Student: A tyrosine in a helix of the target meets several of the binder's rings at once. The target is Cas2, an archaeal CRISPR-associated endonuclease, and the binder is a nanobody, numbered sequentially.

Target: MLVYLYDLKSSVKDYNRLKRNFYYHLNKNGYNQYFWKTKSVLVAPDEMERALDGFFKDFNKFVVAYKIHTDSIEEME

Starting nanobody: QVQLVESVGGLVQPGDSLRLSCAASGPISNIDFTAWFRQVPGKEREFVSHIRSDGSTNYADSVEGRFTISRDSAKRTVYLQMNTLAPEDTAAYYCAAHIIERSGRRITSTSFSWGQGTLVTVSS

What surrounds that tyrosine?

Tutor: It is the target's Tyr34, touched by the binder's Phe33, His98 and Phe112. To one side, CDR2 and the framework meet target residues around Lys28 and Gln33. To the other, CDR3 runs along the target's acidic tail. All structures and binding effects here are a model's best guesses, not measurements. Each trial is compared with the parent sequence, the best design so far.

Student: Is binding preserved in the R105I+S109R variant?

Tutor: No, it is predicted to fall sharply, and no reliable pose emerges. In the parent's CDR3, Arg105 pairs backbones with the target's Glu75, forms a salt bridge to it and rests against Glu77, while Ser109 grazes target Met1. Isoleucine cannot make that salt bridge, a plausible cost, but either substitution could be responsible.

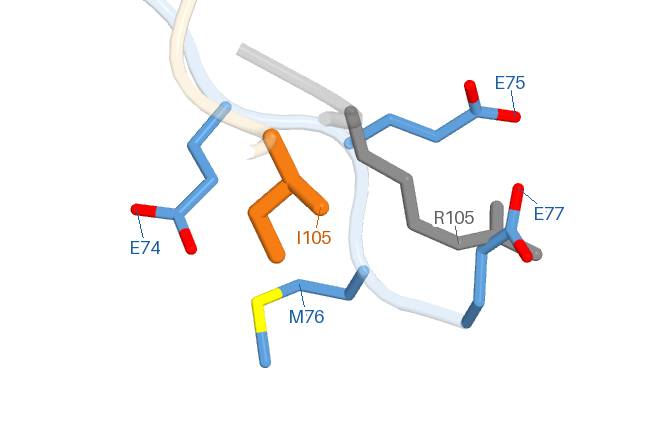
R105I beside target Glu75 and Glu77, with the old side chain gray, the new one orange and target residues blue. Here and below, any dashes link polar atoms that lie close in one sampled model; only those that persist from model to model count as bonds in the text.

Student: What does R106N+F112Y do to binding?

Tutor: A large predicted decline. The binder's Arg106, in CDR3, lies against target Ser72 and forms a salt bridge with Glu74, which neutral asparagine cannot do. Phe112, further along the loop, nestles among target Tyr34, Pro45, Glu47 and Met48. The variant's placement is too uncertain to show what the added hydroxyl does.

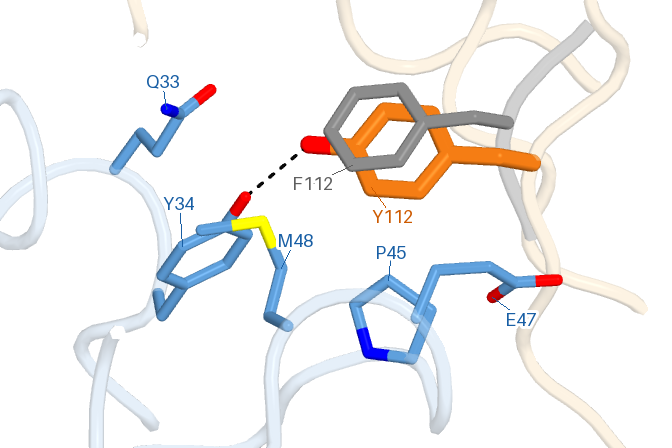
F112Y with target Tyr34, Pro45, Glu47 and Met48.

Student: Could S103T+F112Y boost binding?

Tutor: No, predicted binding stays level. Neither serine nor threonine at CDR3 position 103 keeps a steady hold on the target. The binder's Tyr112 retains the packing against Pro45, Glu47 and Met48, and now hydrogen-bonds to Tyr34. Since the ring is tolerated here, R106N becomes the likelier cause of the previous decline. With no gain, the parent stays.

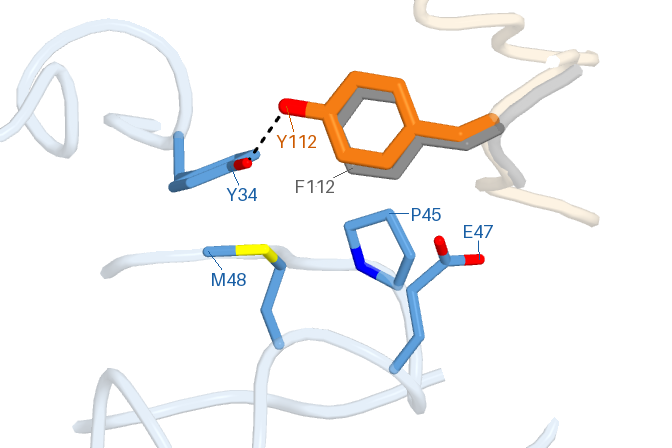
F112Y among target Tyr34, Pro45, Glu47 and Met48.

Student: Does binding survive F33R+R106M?

Tutor: No, the prediction is far weaker, with no dependable pose. The binder's Phe33, in CDR1, sits against target Gln33 and Tyr34, and arginine puts a long, charged chain there. Methionine at 106 keeps much of arginine's length but lacks the charge that pairs with Glu74. Both could contribute.

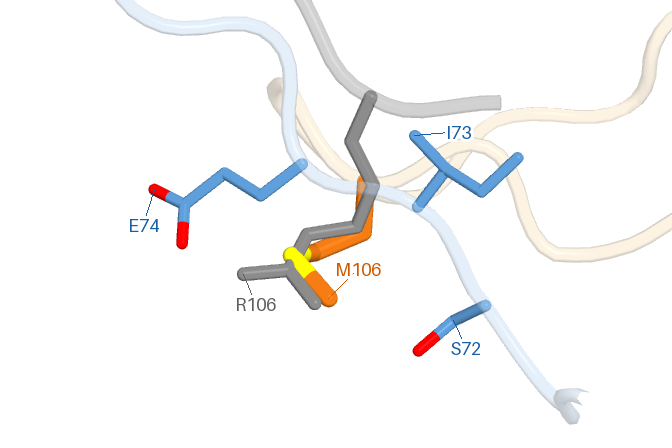
R106M near target Ser72, Ile73 and Glu74.

Student: How would you sum up F33Y?

Tutor: A steep predicted decline. Just one hydroxyl is added to the binder ring that touches target Gln33 and Tyr34, yet the complex no longer settles convincingly. I infer that this spot has little room for a longer, more polar side chain.

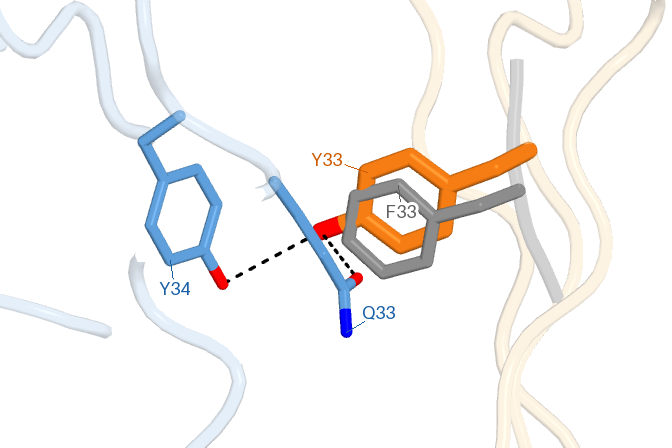
F33Y next to target Gln33 and Tyr34.

Student: Might R52K+F112R strengthen binding?

Tutor: No, it is expected to weaken it, and the pose is unclear. The binder's Arg52, in CDR2, hydrogen-bonds to target Gln33 and the backbone of Asn32, and lysine may not reproduce that geometry. Arginine at 112 puts a charge where a ring meets the greasy Pro45 and Met48. Their effects cannot be separated.

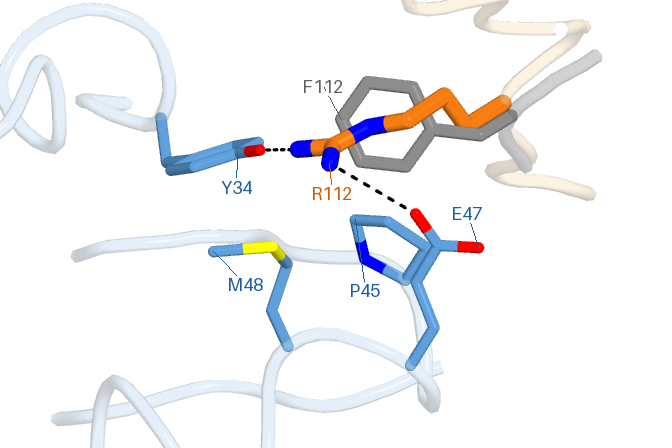
F112R with target Tyr34, Pro45, Glu47 and Met48.

Student: Is binding maintained with S109K?

Tutor: No, predicted binding is reduced. Like the serine, the binder's Lys109 only brushes target Met1, so the contacts don't explain the loss. Perhaps another positive charge is unwelcome beside an arginine-rich stretch of CDR3.

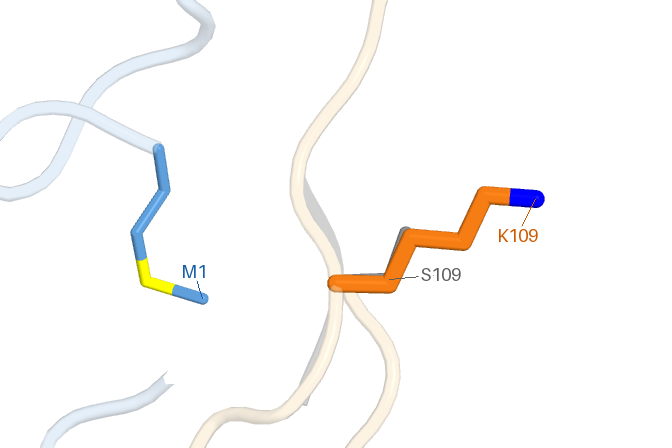
S109K beside target Met1.

Student: Briefly, what is the effect of N58Q+T108L?

Tutor: Essentially none is predicted. At CDR2 position 58, glutamine keeps asparagine's hydrogen bond to the backbone of target Asn27 and also reaches Asn32. In CDR3, Thr108 skims target Met1, Asp71 and Ser72, and leucine skims only Met1 and Asp71. An added hydrogen bond need not bring a gain, possibly because it replaces one to water.

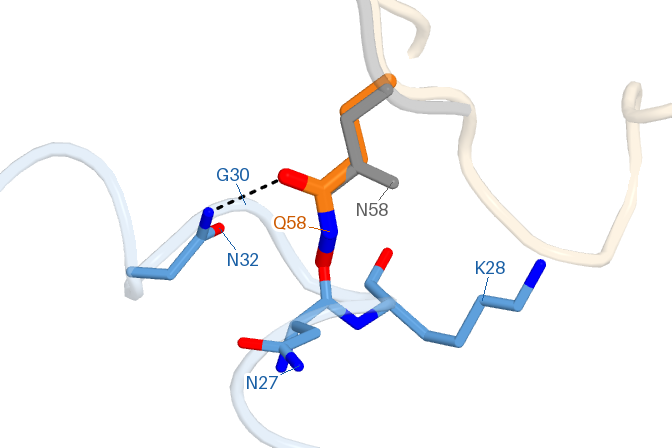
N58Q with target Asn27, Lys28, Gly30 and Asn32.

Student: Could S109V+F112R improve binding?

Tutor: No, it is predicted to reduce binding greatly, leaving no trustworthy pose. The binder's Ser109 has little contact to lose, whereas Phe112 covers the target's patch around Pro45. Losing the ring is the natural suspect, although valine could also alter the loop's shape.

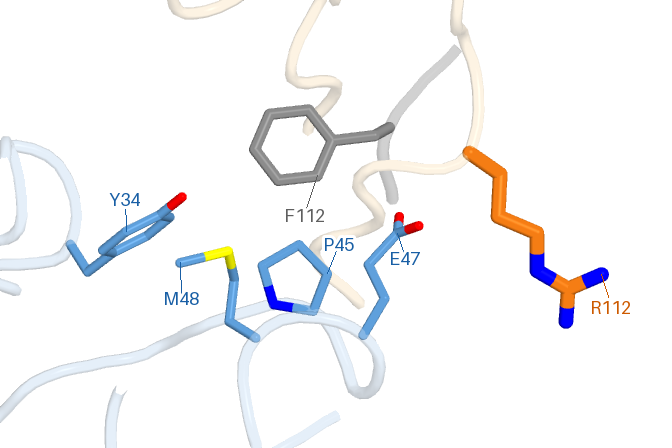
F112R, with the variant laid onto the earlier design's pose, near target Tyr34, Pro45, Glu47 and Met48.

Student: Is binding preserved with Y59Q?

Tutor: Yes, it is essentially preserved in the prediction. Tyrosine and glutamine at this CDR2 position both make only glancing contact with target Lys28, so the ring appears dispensable. The parent is unchanged.

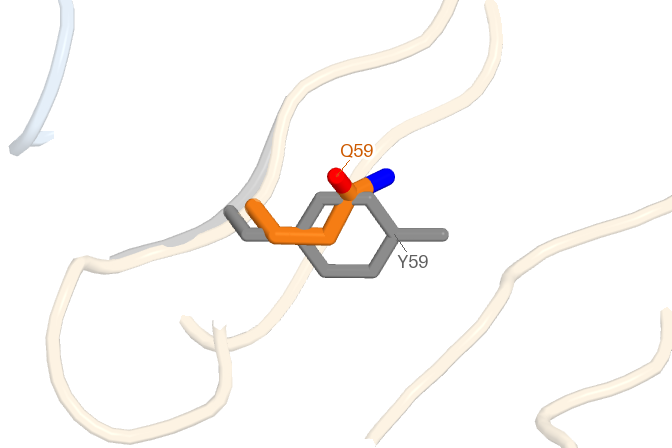
Y59Q, with no target residue close enough to be drawn.

Student: What is the short verdict on N58D+F112D?

Tutor: A predicted decline, with the binder's position uncertain. Aspartate at 58 lacks the amide that can donate a hydrogen bond to the target's Asn27 backbone. At 112 it removes the ring and brings a negative charge near target Glu47. Either could be costly.

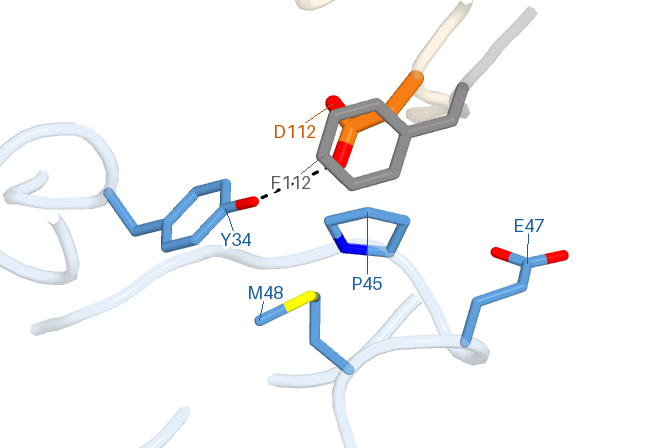
F112D near target Tyr34, Pro45, Glu47 and Met48.

Student: Could R106Q+S111P tighten binding?

Tutor: No, binding is expected to be much weaker, and no clear pose forms. Glutamine cannot keep the binder's salt bridge to target Glu74. Ser111 hardly touches target Pro45, but proline could constrain the CDR3 backbone next to Phe112. Every variant so far lacking Arg106 fares badly, though each carries a second substitution.

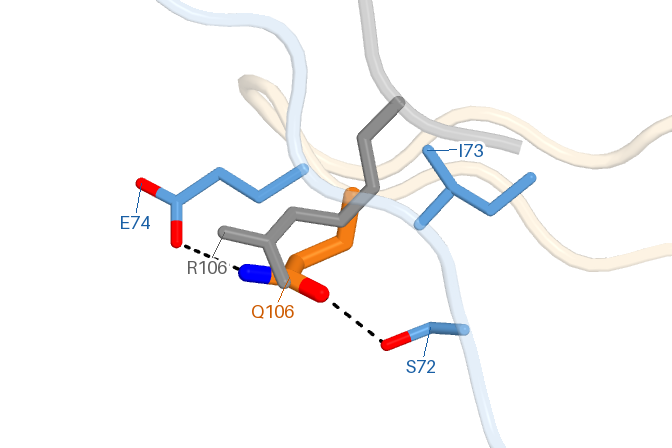
R106Q beside target Ser72, Ile73 and Glu74.

Student: Does binding hold up with S109Y?

Tutor: Yes, it is predicted to stay about the same. Tyrosine, like serine, only grazes target Met1, while the binder's neighbouring Thr110 loses its hydrogen bond to the Ala44 backbone. Bulk seems acceptable at 109, so size alone is unlikely to explain the lysine result.

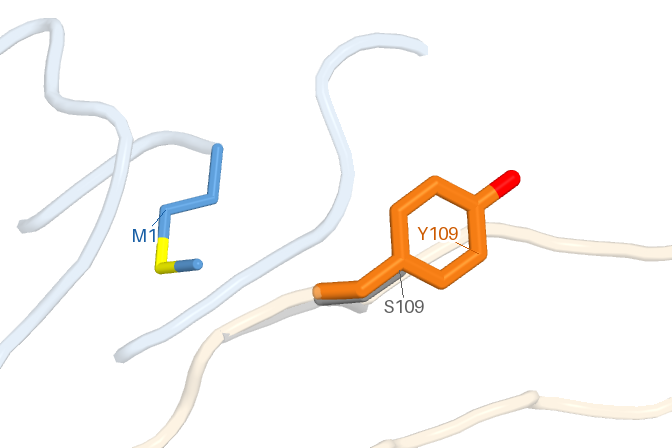
S109Y next to target Met1.

Student: In a phrase, what comes of F33A+Y59H?

Tutor: A predicted improvement, and this becomes the parent sequence. The binder's Ala33 still touches target Gln33 but gives up Tyr34. His59 hydrogen-bonds to target Lys28 through its own backbone, where tyrosine merely brushed it. Elsewhere, the binder's His50 loses its hydrogen bond to Gln33, and Thr110 trades its bond to Ala44 for packing against Met1 and Ala44. A small residue at 33 may let the surfaces settle together, which would fit the poor showing of tyrosine and arginine there, but neither substitution is tested alone.

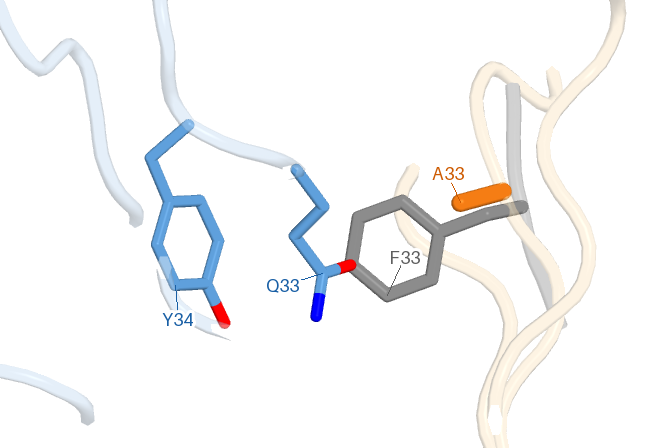
F33A with target Gln33 and Tyr34.

Student: Could S109D+S111Y boost binding?

Tutor: Yes, it is expected to, and both are carried forward. The binder's Asp109 only skims target Met1, and Tyr111 only skims Pro45, as the serines do, so the contacts leave the gain unexplained. A negative charge may suit this arginine-rich loop, consistent with the decline for lysine, but the tyrosine could equally be responsible.

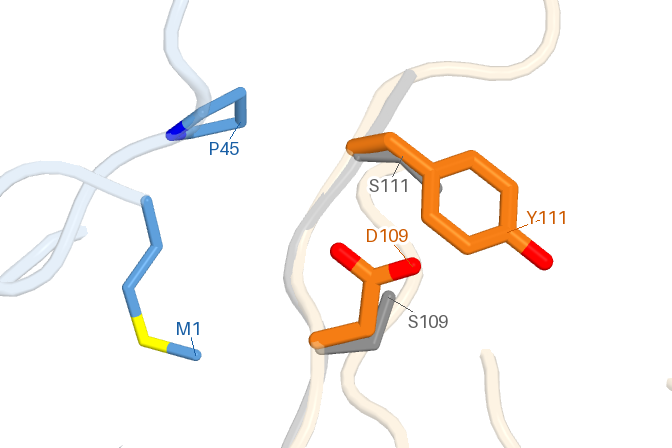
S109D and S111Y near target Met1 and Pro45.

Student: Is binding preserved with R52L?

Tutor: Preserved and improved, according to the prediction, so leucine is kept. In the current parent, the binder's Arg52 has lost its original hydrogen bonds and only grazes target Asn32 and Gln33. Leucine packs against Gln33. The binder's His50 leaves Gln33 and hydrogen-bonds to Asn32, while Asn58 loses its bond to the Asn27 backbone. A compact nonpolar group probably fits better than a charge with no firm partner, though that may depend on the earlier substitutions.

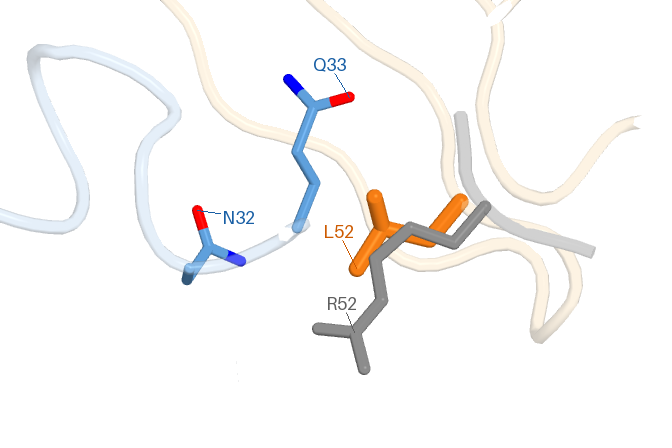
R52L beside target Asn32 and Gln33.

Student: Which design comes out best overall?

Tutor: The one carrying F33A+R52L+Y59H+S109D+S111Y. It is predicted to bind far better than the start, with a confidently modelled interface.

Final nanobody: QVQLVESVGGLVQPGDSLRLSCAASGPISNIDATAWFRQVPGKEREFVSHILSDGSTNHADSVEGRFTISRDSAKRTVYLQMNTLAPEDTAAYYCAAHIIERSGRRITDTYFSWGQGTLVTVSS

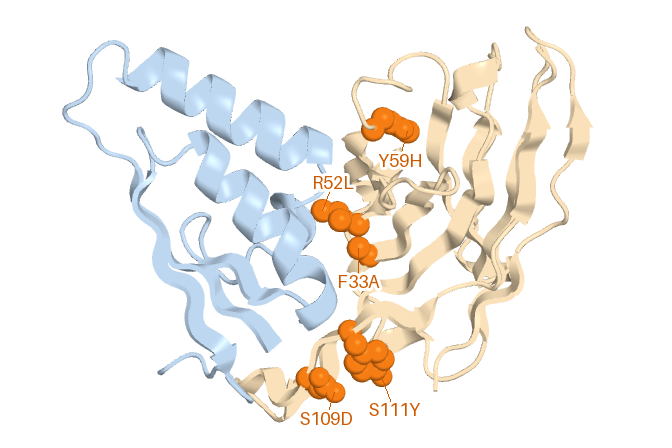
The whole final complex, with the target pale blue, the binder pale orange and the side chains that differ from the start as orange spheres.

Student: So what does this target want from a binder?

Tutor: The predictions favor positive charge along its acidic tail, with the binder's Arg105 facing Glu75 and Glu77, and Arg106 facing Glu74. Beside them, the binder's Ile107 packs against Met1, Trp36 and Ile73. They also favor an aromatic ring at binder position 112, phenylalanine or tyrosine, on the patch formed by Tyr34, Pro45, Glu47 and Met48.

Near target Gln33, the best design uses compact nonpolar residues, Ala33 and Leu52, while its His50 and Asn58 hydrogen-bond to Asn32 and its His59 backbone to Lys28. Its Asp109 and Tyr111 are predicted to help as a pair, for unclear reasons. The framework supplies salt bridges, from Asp61 and Glu64 to target Lys28, Glu44 to target Arg50, and Arg45 to target Glu47, though no trial tests them.

The predictions argue against tyrosine at binder position 33 and lysine at 109. With less certainty, because those substitutions come in pairs, they also argue against arginine at 33, a charge at 112, and removing the arginine at 105 or 106.